# Designing a nanobody against DivK

The target is the bacterial polar-differentiation response regulator DivK: MAMPARILLVEHNPYNLELLSTLLEKEGYLTLGVTTLEAFDQALANAPIIHLALVDIDGFDRGIWLRCEALHARGIPLLVIAPGTSLAGRGESYRYGARGVLIKPLVTREVVTAIASLLEGSA

The starting nanobody (VHH) is: QVQLVESGGGSVQAGGSLRLSCAASGNTFSLFTMGWFRQGPGKEREGVASIAIIGGSTYYTDSVKGRFTISQDNAKNTIYLQMNSLKPEDTAMYFCAGSRILLLNGVSPRDFSYWGRGTQVTVSS

Co-folded model of the target and the binder:
């Protein structure tokens, strides 16, 4: 029996975080949510194994990219969520090791498909 | 899917102590923060203390610092609130709460998805 993958959810807005957690848990994943960069650091230091990170950059300062770099250095696949108007955010995401970028507004099927694809590639 | 059950409430005189317990059951793998909230008569529910289940960071509202201590026993999926030097102003229904979010200062009820039914604490003068 395979253990469920754990997804780190980084989202400034707690309401959006709850929606994402509910979506991913319905799909059979374990989740760990953080809304601040300090909590992000604590999750990286102390959490159970993290198989993928879903990072919404909206609402964070540039310190978010240092944390994305830390995910990359650990070999954790990174999927970035960016505002629809952010061409610069897209380029910066790949510079810091993102394996994909999702543009708001999010489509449920795109999120689930992207996560499943990255987890298969990282097994 | 997570059930929280409080115990340990009761009546004490000012200056006394009580220890509250909250046992979590069900899908506890999703709990990363637990905490205590309270609601006095005619007042809004307010945060008292919280603990990050991983890392062990604790947070207290100013009115209880130095008097209350939150702790955890992970083997029992249980948190505690040791309440010392109790005052009449501490009289309230105390609620255990849990969150899927890792919160280092969890005192906002909006950040908590799971709630117990509460246990009454009454402090007489």
């Amino acid at each position: 029996m395979a253990m469920p993958a754990r997804i780190l959810l980084v989202e400034h807005n707690p309401y959006n975080l709850e929606l994402l957690s509910t979506l991913l848990e319905k799909e059979g994943y374990l989740t760990l949510g953080v809304t601040t960069l300090e909590a992000f650091d604590q999750a990286l230091a102390n959490a159970p194994i993290i198989h993928l990170a879903l990072v919404d950059i909206d609402g964070f300062d540039r310190g978010i990219w240092l944390r994305c770099e830390a995910l990359h250095a650990r070999g954790i696949p990174l999927l970035v969520i960016a505002p629809g108007t952010s061409l610069a955010g897209r380029g910066e995401s790949y510079r810091y090791g993102a394996r994909g970028v999702l543009i708001k507004p999010l489509v449920t099927r795109e999120v689930v498909t992207a996560i499943a694809s990255l987890l298969e590639g990282s097994a | 899917q997570v059930q929280l059950v409080e115990s340990g409430g009761g009546s004490v005189q000012a200056g006394g102590s009580l220890r509250l317990s909250c046992a979590a059951s069900g899908n506890t793998f999703s709990l990363f923060t637990m905490g205590w909230f309270r609601q006095g008569p005619g007042k809004e529910r307010e945060g008292v203390a919280s603990i990050a289940i991983i890392g062990g960071s604790t947070y207290y509202t100013d009115s209880v610092k130095g008097r209350f201590t939150i702790s955890q026993d992970n083997a029992k999926n249980t948190i505690y609130l040791q309440m010392n030097s109790l005052k009449p102003e501490d009289t309230a229904m105390y609620f255990c709460a849990g969150s899927r979010i890792l919160l280092l200062n969890g005192v906002s009820p909006r950040d908590f998805s799971y709630w117990g039914r509460g246990t009454q604490v009454t402090v007489s003068s």

The site spans a DivK strand around Leu32 to Val34 and the helices on either side. From the nanobody's CDR3, Arg100 forms salt bridges with target Glu18 and Glu25, and both Arg100 and Leu102 make backbone hydrogen bonds with target Gly33. Binder Ile101, Leu102 and Leu104 add nonpolar packing. In CDR1, Phe32 rests on target Leu32, and in CDR2, Ile54 lies against target Asn46 and Ala47.

Numbering is sequential along each chain and follows no antibody scheme. Every replacement is made in the nanobody, on the best design so far, called the template. All structures and binding outcomes here come from computation, not measurement.

## 1. p.Phe32Thr + p.Asp111Tyr

Relative to the template, p.Phe32Thr + p.Asp111Tyr is predicted to bind worse. In the template, Phe32 covers target Leu32, while Asp111 only grazes target Pro14. The mutant cannot be placed reliably, so its contacts are unknown. Losing the ring at position 32 is one possible cause. The starting design remains the template.

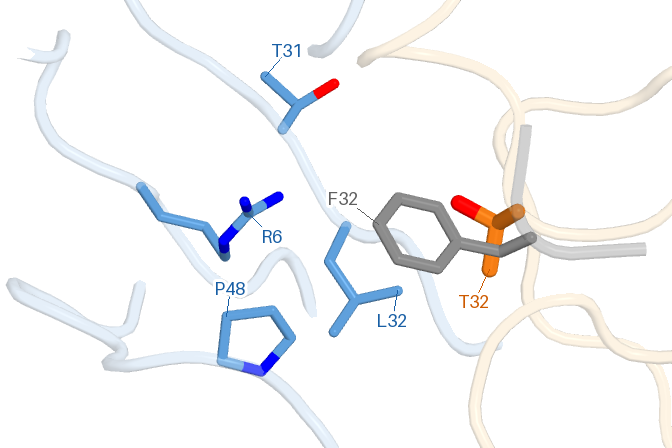
The p.Phe32Thr site, with the old side chain in gray, the new one in orange, and target Arg6, Thr31, Leu32 and Pro48 in blue. Here and below, any dashes link polar atoms that lie close in one sampled model; a bond that most other predictions lack is treated as absent in the text.

## 2. p.Ile101Val + p.Leu102Glu

The p.Ile101Val + p.Leu102Glu mutant is expected to lose affinity. In the template, Ile101 touches target Leu17, and Leu102 lies against target Val34, Gln42 and Ala43. The mutant docks differently: its Val101 meets target Ala114 and Leu118, and its Glu102 forms a salt bridge and a backbone hydrogen bond with target Arg99. A carboxylate probably suits leucine's largely nonpolar seat poorly. Neither replacement is kept.

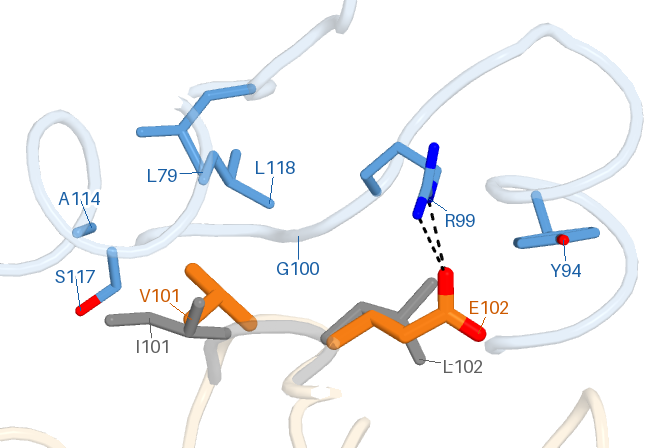
The p.Ile101Val + p.Leu102Glu sites, with the old binder laid onto the new pose near target Arg99, Ala114 and Leu118.

## 3. p.Ser30Gly + p.Ile54Thr

If p.Ser30Gly + p.Ile54Thr is tested, it is predicted to come out far behind the template. Binder Ser30 hardly reaches target Glu25, whereas binder Ile54 packs against target Asn46 and Ala47. No dependable pose emerges. Threonine offers less nonpolar surface and glycine may loosen CDR1, so either could contribute. The template stands.

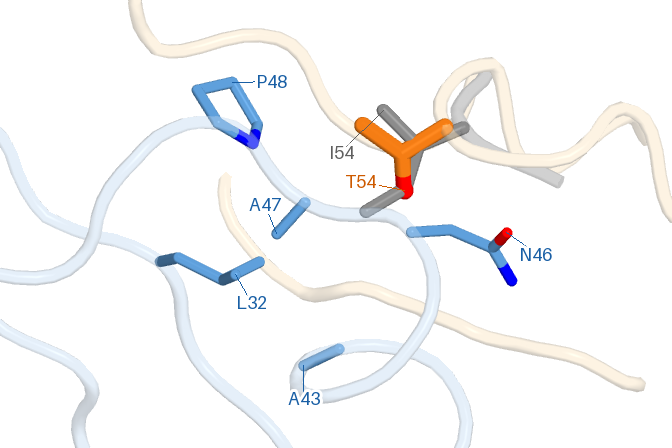
The p.Ile54Thr site beside target Leu32, Asn46 and Ala47.

## 4. p.Phe32Pro + p.Ile54Thr

The computed effect of p.Phe32Pro + p.Ile54Thr on binding is strongly unfavorable. The side chains facing target Leu32, Asn46 and Ala47 both shrink, and proline also constrains the backbone. The mutant has no trustworthy pose, so lost packing is only an inference. Both replacements are dropped.

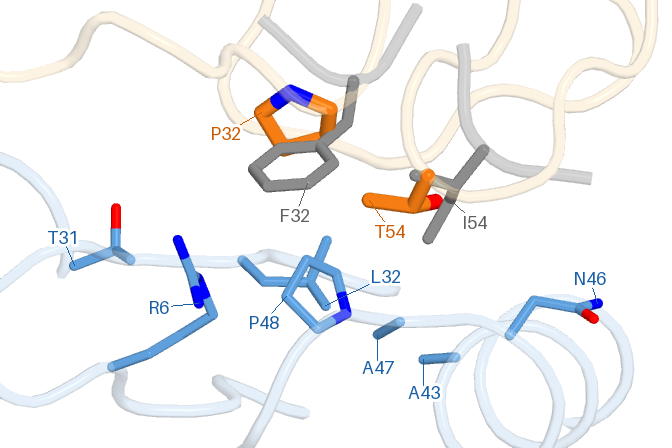
The p.Phe32Pro + p.Ile54Thr sites with target Thr31, Leu32, Asn46 and Ala47.

## 5. p.Phe32His + p.Leu103Arg

Relative to the template, p.Phe32His + p.Leu103Arg is predicted to bind far better. Binder His32 keeps a ring against target Leu32 and adds a hydrogen bond to the backbone of target Thr31, which phenylalanine's side chain cannot make. Binder Arg103, like the leucine before it, only skims the target.

Elsewhere, binder Ile54 gains packing on target Leu32, and its backbone and binder Ser57 both hydrogen-bond to target Gln42. Binder Arg100 gives up packing on target Glu25 and its backbone bond to target Gly33, and binder Leu102 leaves target Gln42. A better seating of CDR1 and CDR2 may explain the gain, though neither replacement is tested alone. This mutant becomes the template.

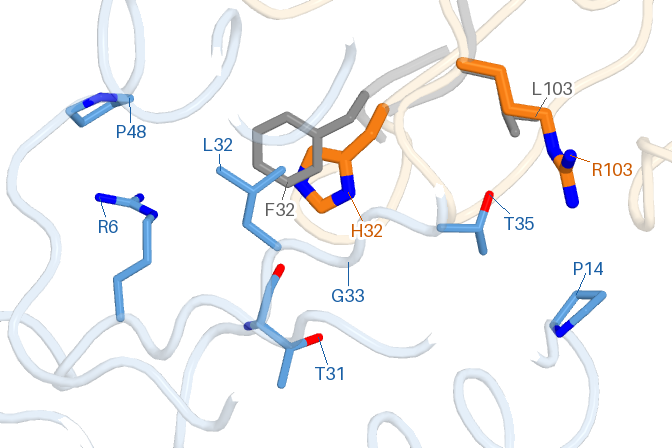
The p.Phe32His + p.Leu103Arg sites with target Pro14, Thr31, Leu32 and Thr35.

## 6. p.His32Tyr + p.Ser108Leu

The p.His32Tyr + p.Ser108Leu mutant is expected to lose a great deal of affinity. Binder Tyr32 still covers target Leu32, but hydrogen-bonds to target Arg6 instead of Thr31. Binder Ile54 loses target Leu32, and binder Ile101 loses target Pro14 and Thr35, although some original CDR3 contacts return. Binder position 108 has no lasting contact in either form, so the larger ring may be shifting the loops. The template is unchanged.

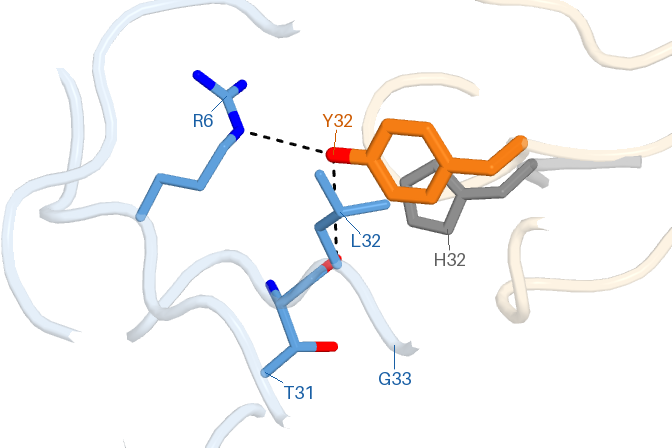
The p.His32Tyr site with target Arg6, Thr31 and Leu32.

## 7. p.Ile54Tyr + p.Gly56Met

If tested, p.Ile54Tyr + p.Gly56Met is expected to fall far behind the template. Binder Tyr54 sits on target Ala47 and Pro48, without isoleucine's contacts to target Leu32, Gln42 and Asn46. Binder Met56 spreads along the target helix from Gln42 to Ala47, but binder Ser57 loses its hydrogen bond there. The extra bulk seems to displace CDR2, and neither replacement is kept.

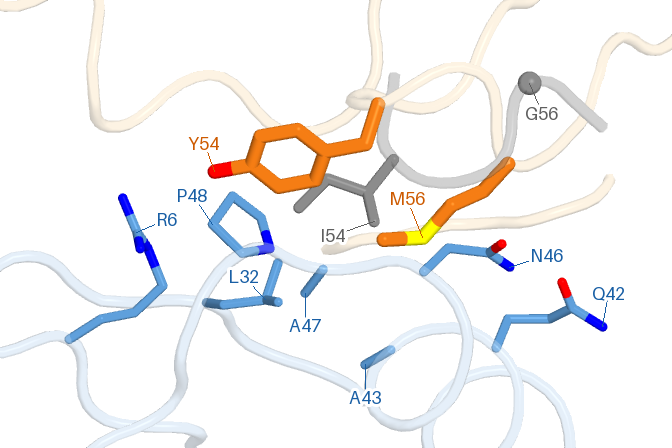
The p.Ile54Tyr + p.Gly56Met sites with target Leu32, Gln42, Asn46, Ala47 and Pro48.

## 8. p.Asn27Lys + p.Phe29Trp

The computed effect of p.Asn27Lys + p.Phe29Trp on binding is favorable. Binder Trp29 rests on target Leu30 as phenylalanine does, perhaps covering more of it. Binder Asn27 brushes target Glu25, while Lys27 holds no steady contact, so there is no salt bridge to credit. The contacts do not settle which replacement helps. Both pass into the new template.

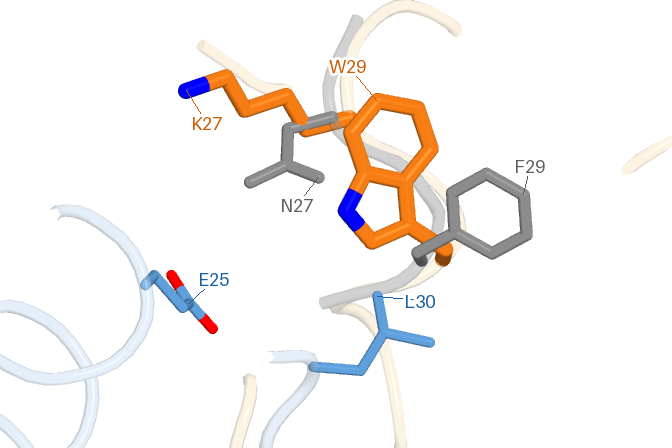
The p.Asn27Lys + p.Phe29Trp sites with target Glu25 and Leu30.

## 9. p.Ser30Gly + p.Ser57Arg

Relative to the template, p.Ser30Gly + p.Ser57Arg is predicted to bind far worse. Binder position 57 trades its hydrogen bond to target Gln42 for a salt bridge with target Glu38, and binder Arg100 loses its bond to the backbone of target Glu18. An exposed charge pair may not repay these losses. Binder Gly30, shared with mutant 3, has no steady contact and could also cost loop rigidity. The template stays.

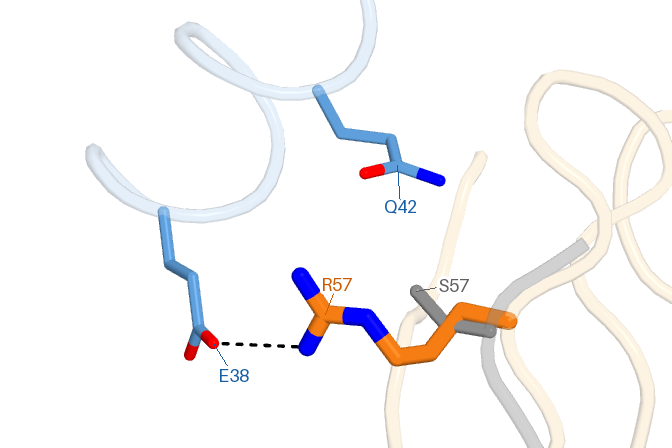
The p.Ser57Arg site with target Glu38 and Gln42.

## 10. p.His32Ile + p.Gly55His

The p.His32Ile + p.Gly55His mutant is predicted to lose affinity sharply. In the template, His32 lies on target Leu32, and Gly55 just reaches target Gln42 and Asn46. With no reliable pose, the cause is uncertain: branched isoleucine may substitute poorly for a flat ring, or a side chain at binder position 55 may crowd the helix. Neither is carried forward.

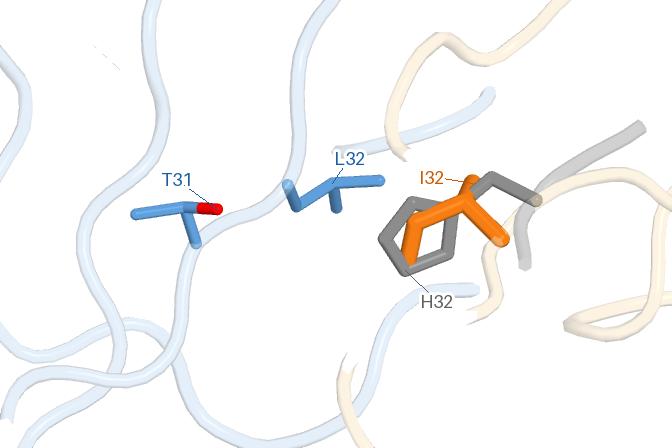
The p.His32Ile site with target Thr31 and Leu32.

## 11. p.His32Pro + p.Ile54Ser

If p.His32Pro + p.Ile54Ser is tested, it is predicted to trail the template by a wide margin. Binder His32 and Ile54 both touch target Leu32, and proline and serine probably leave it less covered, although the mutant cannot be positioned with confidence. The template is retained.

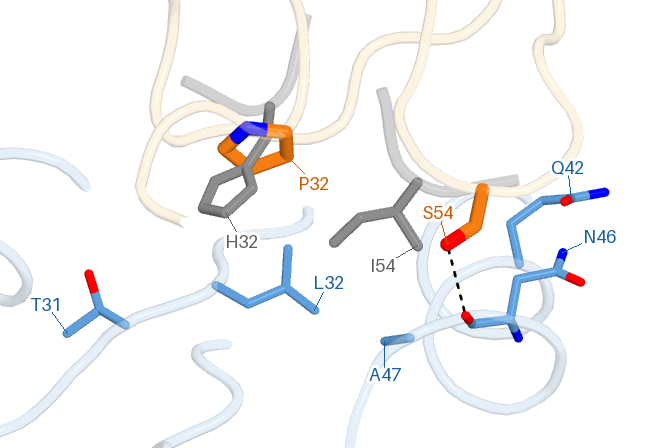
The p.His32Pro + p.Ile54Ser sites with target Leu32, Gln42, Asn46 and Ala47.

## 12. p.Ile54Leu + p.Arg103Asn

The modelled effect of p.Ile54Leu + p.Arg103Asn on binding is unfavorable. Binder Leu54 keeps isoleucine's contacts except target Asn46, and binder Asn103 lacks arginine's light touch on target Pro14 and Thr35. Binder Ile101 also loses target Thr35, while binder Leu102 exchanges target Leu32 for Gln42. Side-chain shape at 54 may matter, or position 103 may support its CDR3 neighbors. Both replacements are dropped.

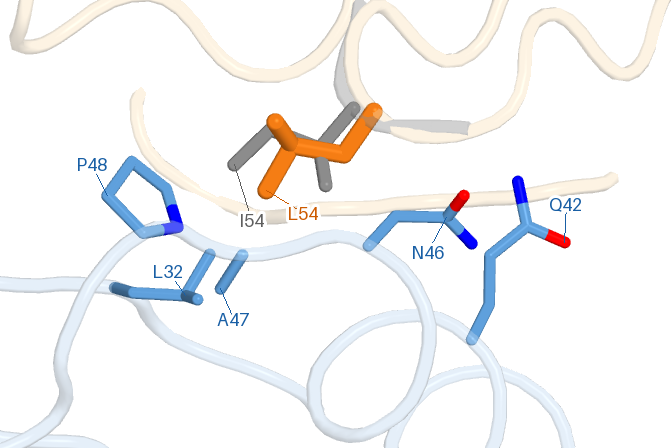
The p.Ile54Leu site with target Leu32, Gln42, Asn46 and Ala47.

## 13. p.His32Met + p.Gly55Leu

Relative to the template, p.His32Met + p.Gly55Leu is expected to bind much worse. As in mutant 10, the ring on target Leu32 and the glycine beside target Gln42 go together, and no convincing pose results. Different side chains give the same outcome, suggesting that at least one of the original residues is hard to replace. The template stands.

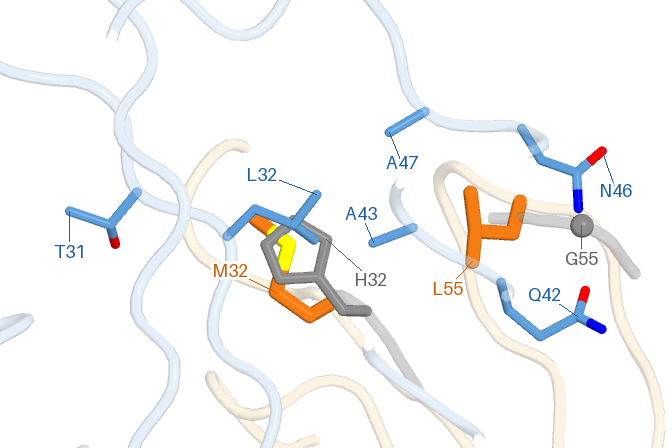
The p.His32Met + p.Gly55Leu sites with target Leu32, Gln42 and Asn46.

## 14. p.Trp29Phe + p.Ile54Thr

The p.Trp29Phe + p.Ile54Thr mutant is predicted to suffer a large loss of affinity. Binder Phe29 still meets target Leu30. Binder Thr54 keeps the helix contacts but no longer reaches target Leu32. Reduced cover of both target leucines is a plausible cause, and a renewed hydrogen bond from binder His32 to the backbone of target Thr31 does not compensate. Neither replacement is kept.

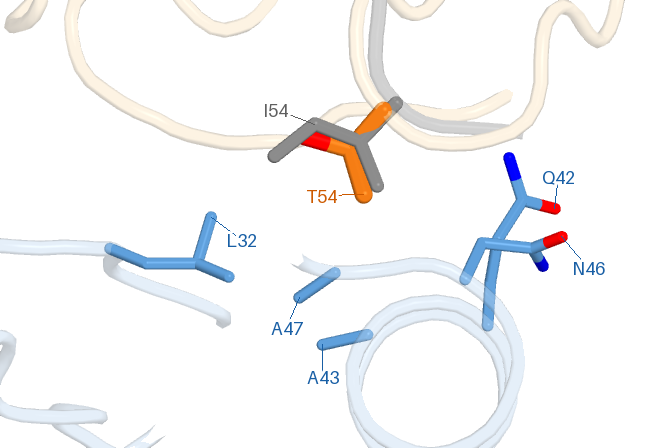
The p.Ile54Thr site with target Leu32, Gln42, Asn46 and Ala47.

## 15. p.Gly55Pro + p.Arg103Gly

If tested, p.Gly55Pro + p.Arg103Gly is expected to finish far behind the template. Both original residues touch DivK only lightly and the mutant has no reliable pose, so contacts do not explain the result. Proline may distort the CDR2 turn, and glycine may slacken CDR3. The template is unchanged.

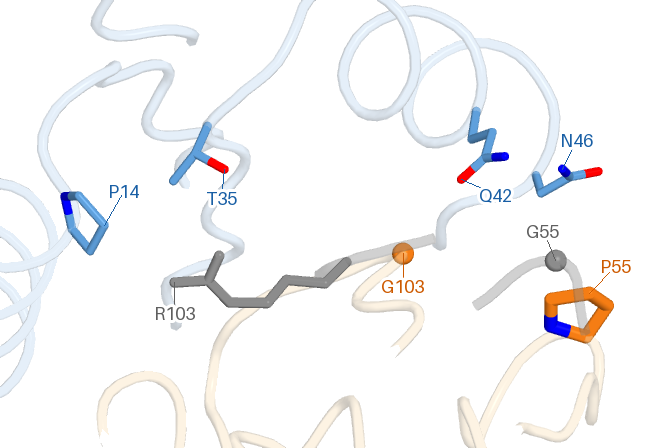
The p.Gly55Pro + p.Arg103Gly sites with target Pro14, Thr35, Gln42 and Asn46.

## 16. p.Arg100Ser + p.Arg103Lys

The computed effect of p.Arg100Ser + p.Arg103Lys on binding is unfavorable. Binder Arg100 bridges target Glu18 and Glu25 and hydrogen-bonds to target Thr22 and the Glu18 backbone. Serine loses all of this and merely grazes target Gly33. Binder Lys103 stays positive and peripheral, so the lost network at position 100 is the likelier cause. The template stays.

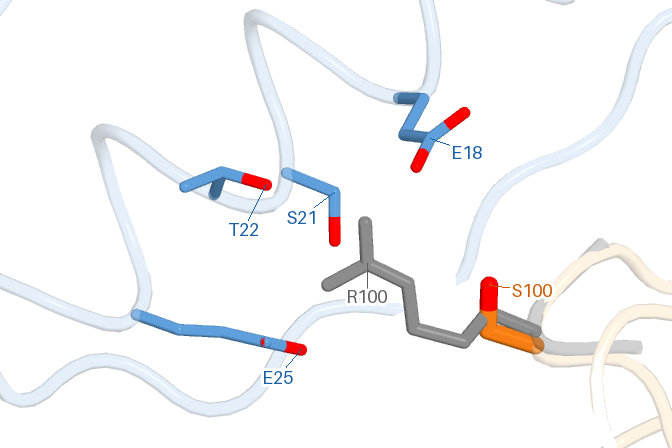
The p.Arg100Ser site with target Glu18, Ser21, Thr22 and Glu25.

## What DivK wants from a binder

The best design is mutant 8, which carries p.Asn27Lys + p.Phe29Trp + p.Phe32His + p.Leu103Arg. Its interface is modelled with confidence, and it is predicted to bind far better than the start.

Its sequence is: QVQLVESGGGSVQAGGSLRLSCAASGKTWSLHTMGWFRQGPGKEREGVASIAIIGGSTYYTDSVKGRFTISQDNAKNTIYLQMNSLKPEDTAMYFCAGSRILRLNGVSPRDFSYWGRGTQVTVSS

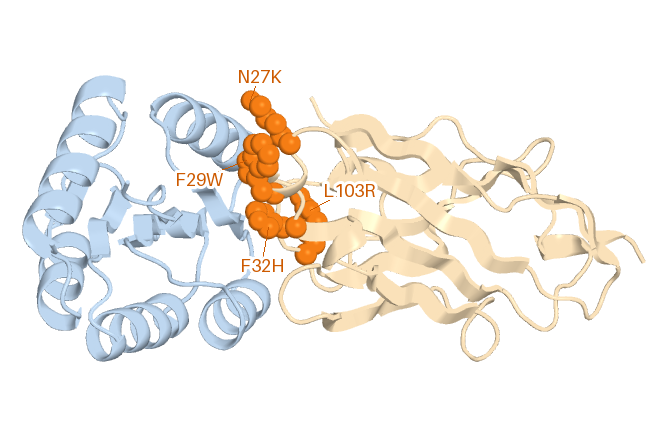
The whole final complex, with DivK in pale blue, the nanobody in pale orange and the side chains that differ from the start as orange spheres.

The predictions favor close cover of the target's nonpolar strand. Binder Trp29 lies on target Leu30, while binder His32, Ile54 and Leu102 converge on target Leu32. Histidine, a compact polar ring, fares best among the residues tried at binder position 32. In CDR2, the favored combination is isoleucine at 54, glycines at 55 and 56, and a small hydrogen-bonding serine at 57 facing target Gln42.

In CDR3, the predictions favor a long, positive Arg100 against target Glu18 and Glu25, followed by aliphatic Ile101 and Leu102, the latter pairing its backbone with target Gly33. Binder Leu104 adds packing on target Glu38, Ala39 and Gln42, though it is never varied.

They disfavor a negative charge at binder position 102, smaller polar residues at 54, added bulk across CDR2, and new prolines or glycines in the contacting loops. Every mutant carries two replacements, so these preferences at single positions remain inferences.